Scientist: How can a small helical binder cover an oily patch that has acidic side chains along its edge? That is the problem posed by this DUF2935 domain-containing protein from Clostridia.

Target: MYCKCYFNNLCCVINEIILWSEISSEHPVFIKTVAALTNKNLSQSIVNRLNEVSNMFKPINERARDLKAACRQTSLIYLDVKKLIEEFLLHDGHFLMLIPDVKQYGKDDMVWQELLEHITHEQRFMFELFTNFQDLLD

Starting binder: MTESQKELREFIRGHPATEEDREEFIRELDEAAEKYGTSDLSDDEIIVKMVIAFFAFKERKYREKLAKEEQ

Predicted structure:
Amino acid sequence: MYCKCYFNNLCCVINEIILWSEISSEHPVFIKTVAALTNKNLSQSIVNRLNEVSNMFKPINERARDLKAACRQTSLIYLDVKKLIEEFLLHDGHFLMLIPDVKQYGKDDMVWQELLEHITHEQRFMFELFTNFQDLLD
Amino acid sequence: MTESQKELREFIRGHPATEEDREEFIRELDEAAEKYGTSDLSDDEIIVKMVIAFFAFKERKYREKLAKEEQ
């Protein structure tokens, strides 16, 4: 069920942006942590790309939190929310394209694959959710 | 708990979160570790399950917070 507050406020949309941008900023950190604990020797290039993804989601989270106080004033914040959704989709797409490269560091390790498939599933859910928000606001 | 599991537990403990939610999750991890300490699961398997559980816990607590704010 989609957010029911769209007609008169954007609070549900902003709440989803806050939650999922936080989780998306944390997924790369936990990938690195598990890789270290399970000896997956990620290259510096992979580590840098994971850090970049994490750092791209943090400003989205901060800006969404700043907008929350005005979430019932749809006409005031409408364009700002659309921009956050666009940015989320862009960075989520980049993250989803990165994960297959990360999987290569343990391609015969079914447990490593399980972690990354779970994260992929969550990031794909987010992509679909935010695409629906984008369509709803257009 | 293995040394890697303890390291992950302490990483989660130091991760940004409200203290109340963090302590609740740590209690749940400790209880599970006690209950399944002799399981057939590998160390890596338990580490991955702990991470997956942590993110499920974060979402659940956030949803609970939002529900309280709407009342």
């Amino acid at each position: 069920m989609y957010c029911k507050c769209y007609f008169n406020n954007l609070c549900c949309v902003i709440n989803e942006i806050i939650l999922w941008s936080e989780i998306s900023s944390e997924h790369p950190v936990f990938i690195k942590t598990v890789a270290a604990l399970t000896n997956k020797n990620l290259s510096q290039s992979i580590v840098n790309r994971l850090n970049e993804v994490s750092n791209m989601f943090k400003p989205i989270n901060e800006r969404a939190r700043d907008l929350k106080a005005a979430c019932r004033q749809t006409s005031l914040i409408y364009l700002d929310v659309k921009k956050l959704i666009e940015e989320f989709l862009l960075h989520d797409g980049h993250f989803l394209m990165l994960i297959p490269d990360v999987k290569q560091y343990g391609k015969d390790d079914m447990v490593w694959q399980e972690l990354l498939e779970h994260i992929t599933h969550e990031q794909r859910f987010m992509f679909e959710l935010f695409t629906n928000f984008q369509d709803l606001l257009d | 708990m293995t040394e890697s599991q303890k390291e992950l537990r302490e990483f989660i403990r130091g991760h940004p979160a409200t203290e109340e939610d963090r302590e609740e999750f740590i209690r749940e991890l400790d209880e599970a570790a006690e209950k399944y300490g002799t399981s057939d699961l590998s160390d890596d398997e338990i580490i991955v399950k702990m991470v997956i559980a942590f993110f499920a816990f974060k979402e659940r607590k956030y949803r609970e917070k939002l529900a309280k704010e709407e009342q």

Colleague: The binder lays its first and third helices over the target's Phe30, Val34 and Leu37, with salt bridges farther along. Every structure and binding outcome here is computed, not measured.

Scientist: What happens to binding with leucine in place of the binder's Phe55 and aspartate in place of Lys58?

Colleague: It probably deteriorates. Leucine keeps the target's His27 and Phe30 but loses Ile23 and Glu26. Aspartate gives up salt bridges to the target's Glu22 and Glu26 and puts negative charge beside the latter. Either change could be responsible.

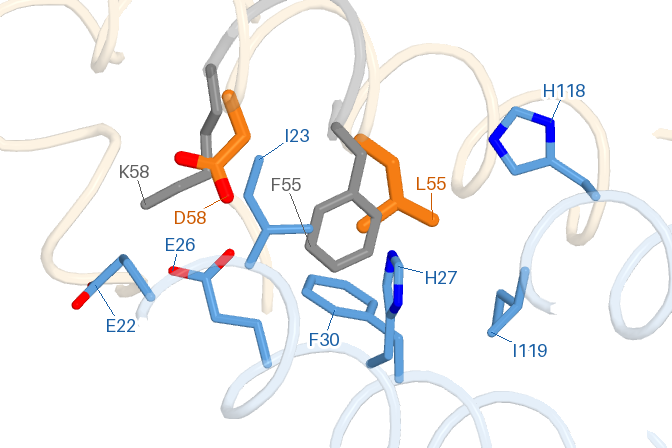
Leu55 and Asp58 near the target's Glu22, Ile23, Glu26 and Phe30, with old side chains gray, new ones orange and target residues blue. Dashes in these pictures mark polar contacts in a single prediction; the description keeps to bonds found in a majority of the models.

Scientist: Do glycine in place of Leu8 and glutamine in place of Ile52 weaken the binder?

Colleague: Yes, greatly, by prediction. Glycine abandons the target's Leu37 and may loosen the first helix. Glutamine still meets the target's His118, though with a polar side chain.

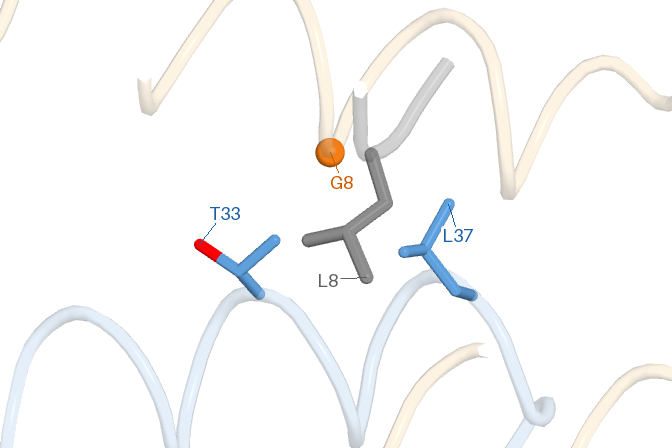
Glycine in place of Leu8, near the target's Thr33 and Leu37.

Scientist: What does leucine in place of both Ile52 and Phe54 do to affinity?

Colleague: The prediction leaves it about the same. Leu52 keeps the target's His118 and adds Leu115, while Leu54 still touches Phe30. Similar hydrophobic coverage may explain the tolerance. The working design remains the original.

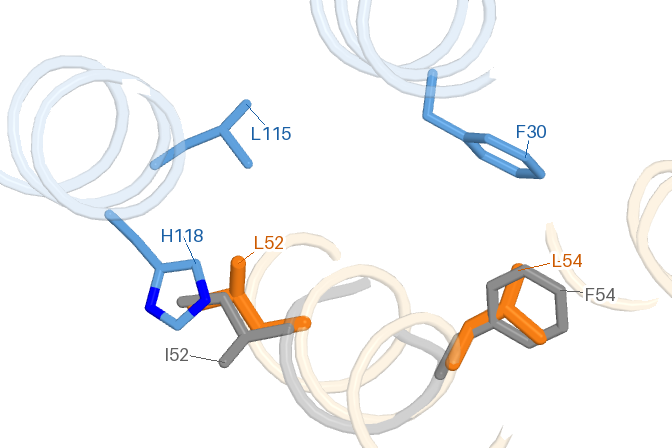
Leu52 and Leu54 with the target's Phe30, Leu115 and His118.

Scientist: Is glycine in place of Glu7, with methionine in place of Phe55, favourable?

Colleague: Unfavourable, as modelled. Glycine hardly reaches the target's Leu37, which Glu7 lay against. Methionine gains the target's Ile119 but loses Ile23 and Glu26, as leucine did, suggesting that the broad ring fits better.

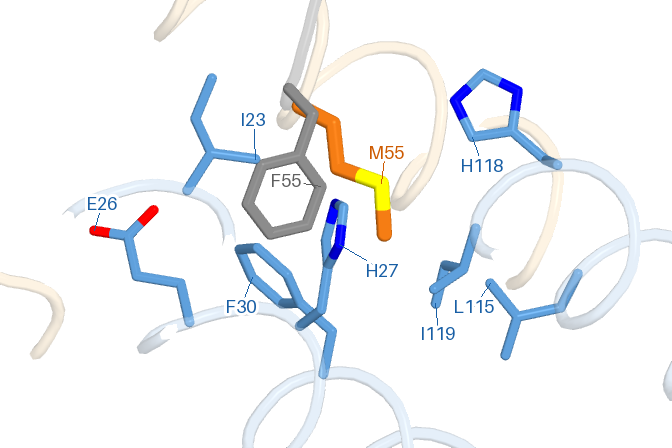
Methionine in place of Phe55, among the target's Ile23, Glu26, Phe30 and Ile119.

Scientist: How does binding respond to isoleucine in place of Val51 and methionine in place of Ile52?

Colleague: It probably declines. Both keep their target partners, Phe30 and His118, and Ile51 adds Leu115. But the binder's Asp44, Glu45 and Ile47 lose contacts, so the changes may displace the third helix.

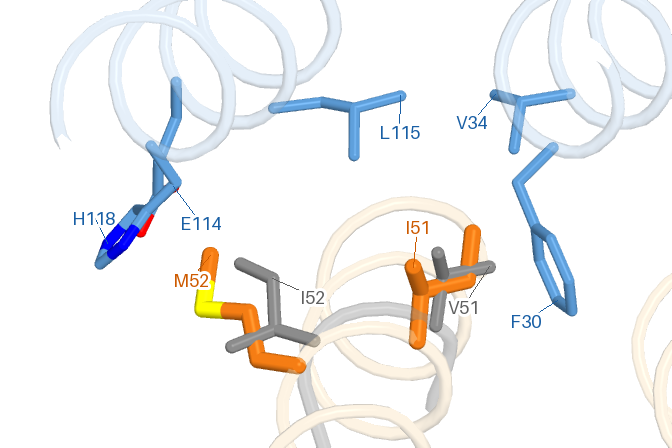
Ile51 and Met52 beside the target's Phe30, Leu115 and His118.

Scientist: Is the binder weaker with methionine in place of Ile12 and glycine in place of Lys58?

Colleague: No, it is predicted to be roughly equivalent. Methionine keeps the contact with the target's Phe30, while glycine forfeits the lysine's salt bridges. Those may be worth little, perhaps because water competes for the charges, or new contacts elsewhere may compensate.

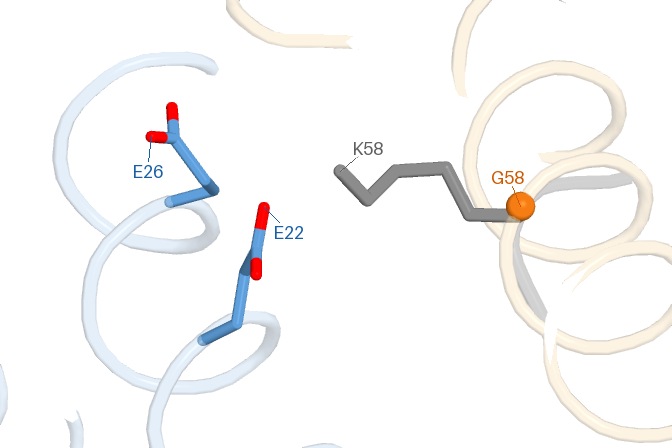
Glycine in place of Lys58, opposite the target's Glu22 and Glu26.

Scientist: What do methionine in place of Phe55 and tryptophan in place of Glu59 do to affinity?

Colleague: They reduce it sharply in the prediction. Tryptophan extends from the target's Trp20 to Leu19 and Ile23, but methionine loses Ile23, Glu26 and His27. The binder's Phe11, Ile12 and His15 also shed contacts, so the added bulk may disturb the wider fit.

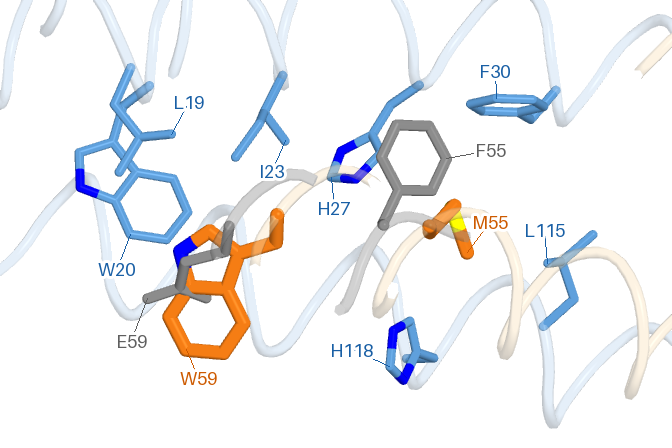
Met55 and Trp59 near the target's Leu19, Trp20, Ile23 and Phe30.

Scientist: Is isoleucine in place of both Leu8 and Val48 favourable or unfavourable?

Colleague: It is predicted to be unfavourable. Ile8 still meets the target's Leu37, and Ile48 still meets Val111 and Leu115. The binder's Ile47 slips off Leu37, but otherwise the contacts explain little.

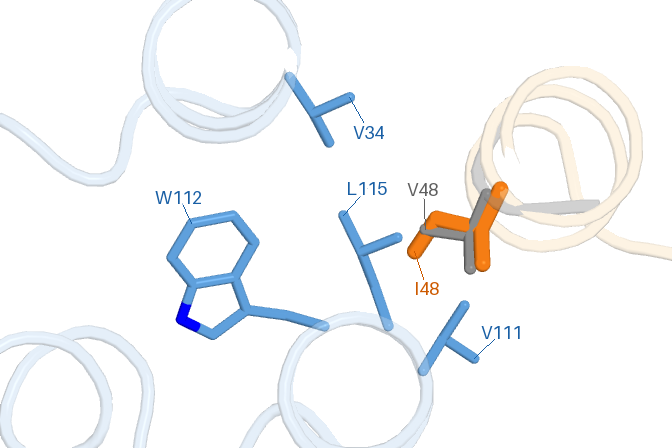
Isoleucine in place of Val48, by the target's Val111 and Leu115.

Scientist: What happens with phenylalanine in place of Asp44 and histidine in place of Lys58?

Colleague: Binding probably worsens. Phenylalanine removes a like-charge pairing with the target's Asp109 and adds packing on Val34, Val111 and Trp112. Histidine trades the salt bridges for a hydrogen bond to the target's Glu26. The binder's Ile47 again loses Leu37, so extra packing may come at a neighbour's expense.

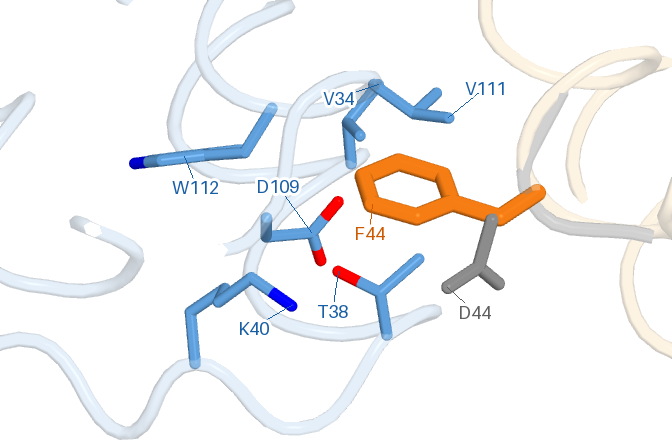
Phenylalanine in place of Asp44, among the target's Val34, Thr38, Asp109 and Trp112.

Scientist: Do tyrosine in place of Ile47 and methionine in place of Arg63 make a weaker binder?

Colleague: Much weaker, by prediction, and the complex cannot be placed reliably. Ile47 sat against the target's Val34 and Leu37, where tyrosine may be too large, and methionine cannot reproduce the salt bridge to Glu16. Both explanations remain guesses.

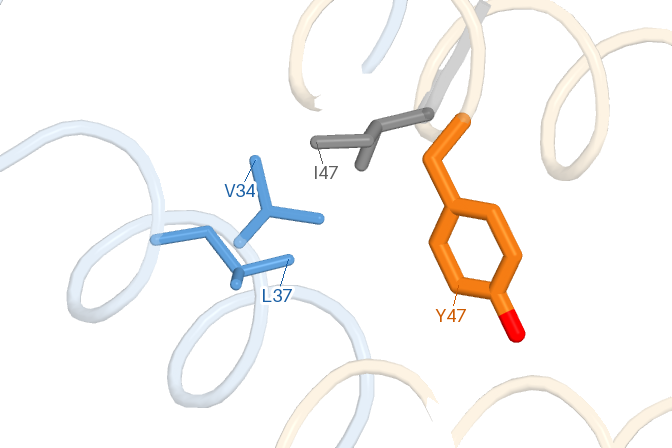
Tyrosine in place of Ile47, with the target's Val34 and Leu37.

Scientist: How is affinity affected by isoleucine in place of Leu8 and phenylalanine in place of Val51?

Colleague: It is expected to fall. Phe51 spreads from the target's Phe30 to Thr33 and Val34, yet the binder's Ile8 leaves Leu37 and its Ile12 leaves Phe30. The ring may crowd out the first helix.

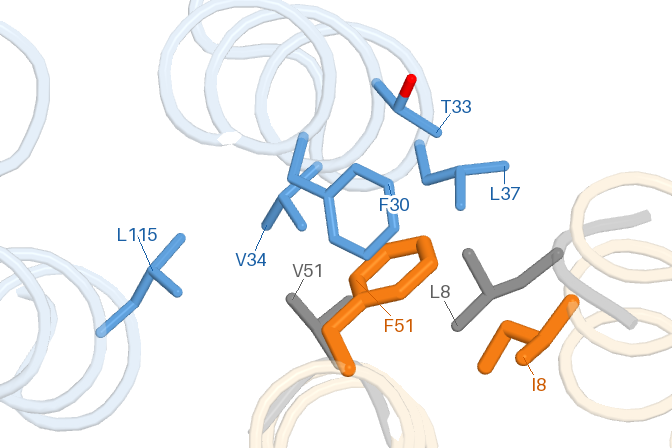
Phe51 and Ile8 near the target's Phe30, Thr33, Val34 and Leu37.

Scientist: Are lysine in place of Ser4 and methionine in place of Glu7 favourable?

Colleague: The pair looks neutral in the prediction. Lysine hydrogen-bonds to the backbone of the target's Leu37, which serine only grazed. Methionine lies against that leucine as glutamate did, suggesting that reach matters more here than charge.

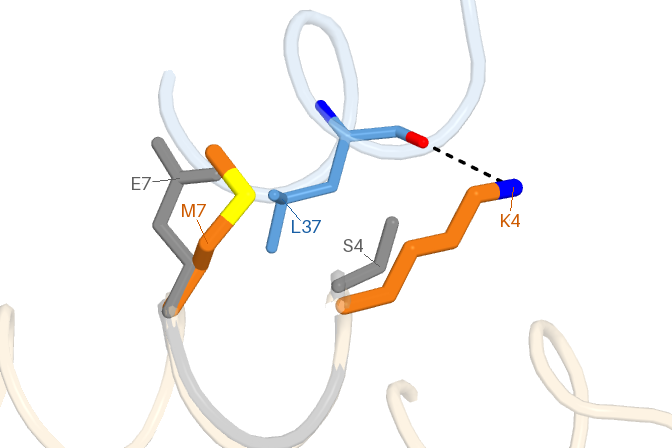
Lys4 and Met7 beside the target's Leu37.

Scientist: What becomes of binding with glutamate in place of Tyr62 and tyrosine in place of Arg63?

Colleague: It probably deteriorates. Glu62 keeps the target's Leu19 but loses Ile18 and Asn15, including a backbone hydrogen bond. Tyr63 offers the target's Glu16 a hydrogen bond instead of a salt bridge. Either loss could matter. The original is still the working design.

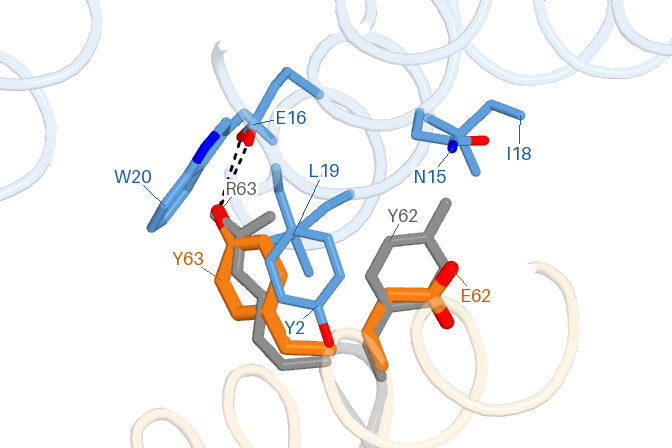
Glu62 and Tyr63 near the target's Asn15, Glu16, Ile18 and Leu19.

Scientist: Is the binder weaker with tyrosine in place of His15 and glutamate in place of Ala17?

Colleague: It is predicted to be stronger, in fact. Tyrosine meets the target's Glu26 and Phe30 as histidine did, perhaps covering them better. Alanine had no lasting contact, whereas Glu17 forms a salt bridge with the target's Arg65, despite lying near Glu22. Neither change can be credited alone, and both enter the working design.

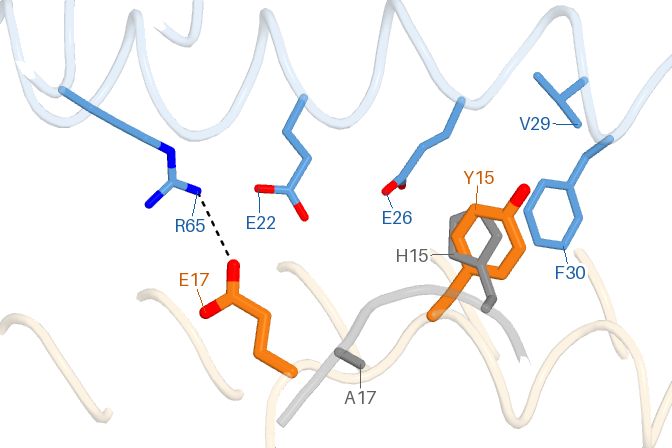
Tyr15 and Glu17 with the target's Glu22, Glu26, Phe30 and Arg65.

Scientist: What do alanine in place of Pro16 and asparagine in place of Tyr36 do to affinity?

Colleague: They raise it, according to the prediction. Neither position holds a steady target contact before or after, so contacts do not explain the gain. The binder's loop or second helix may settle differently. The working design keeps both changes.

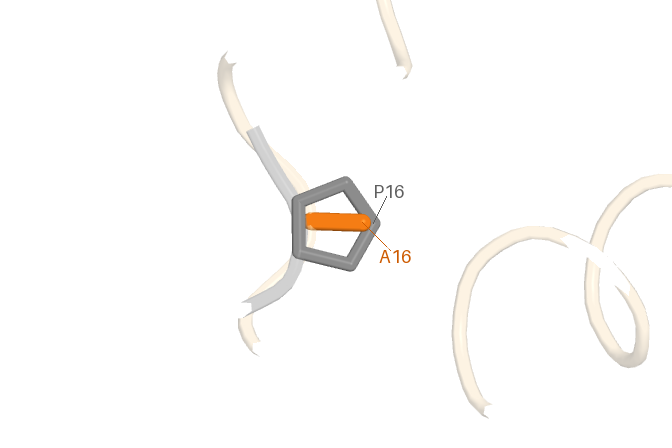
Alanine in place of Pro16, with no target residue close enough to draw.

Scientist: Is arginine in place of Lys58, with methionine in place of Arg63, favourable?

Colleague: Unfavourable, as computed. Arg58 preserves the salt bridges to the target's Glu22 and Glu26, but Met63 loses Tyr2 and the bridge to Glu16. The binder's Phe55 also shifts off Ile23 and Glu26. Losing Arg63 is a plausible cause, though it is never tested alone.

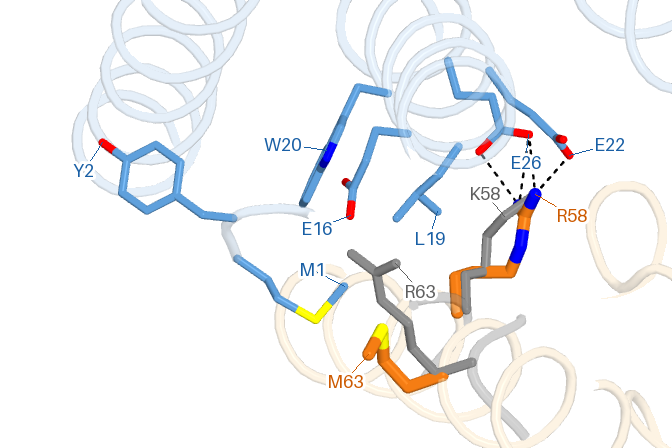
Arg58 and Met63 near the target's Tyr2, Glu16, Glu22 and Glu26.

Scientist: Which design is best overall?

Colleague: The one carrying Tyr15, Ala16, Glu17 and Asn36, which is predicted to bind far better than the original. Its modelled interface is confident, though the bridge to the target's Arg65 does not persist.

Final binder: MTESQKELREFIRGYAETEEDREEFIRELDEAAEKNGTSDLSDDEIIVKMVIAFFAFKERKYREKLAKEEQ

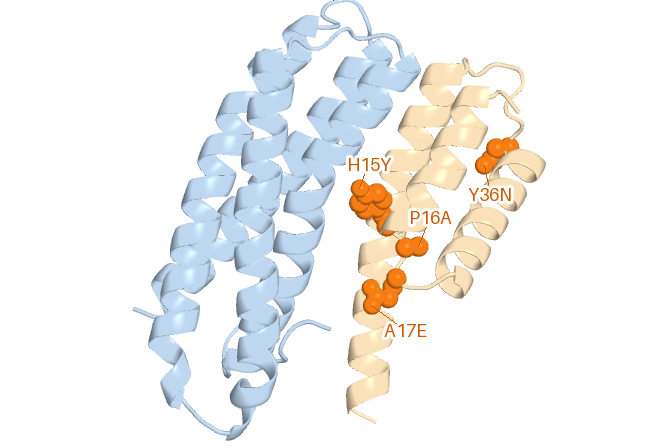
The final complex, with the target pale blue, the binder pale orange and the changed side chains as orange spheres.

Scientist: So what does this target want from a binder?

Colleague: The predictions favour closely fitted hydrophobic side chains. Around the target's Phe30, that means the binder's Phe11, Tyr15 and Phe55, with compact Val51. Ile47 covers the target's Val34 and Leu37, Val48 meets Val111 and Leu115, and Leu8 seems worth keeping. Binder positions 52 and 54 accept leucine together.

At the polar end, they favour Tyr62 against the target's Asn15 backbone and Arg63 opposite Glu16, while the binder's Lys58 looks more dispensable. They disfavour glycine at binder positions 7 and 8, replacing the Phe55 ring, and extra bulk at 44, 47, 48, 51 or 59. Because the changes come in pairs, each of these preferences is an inference.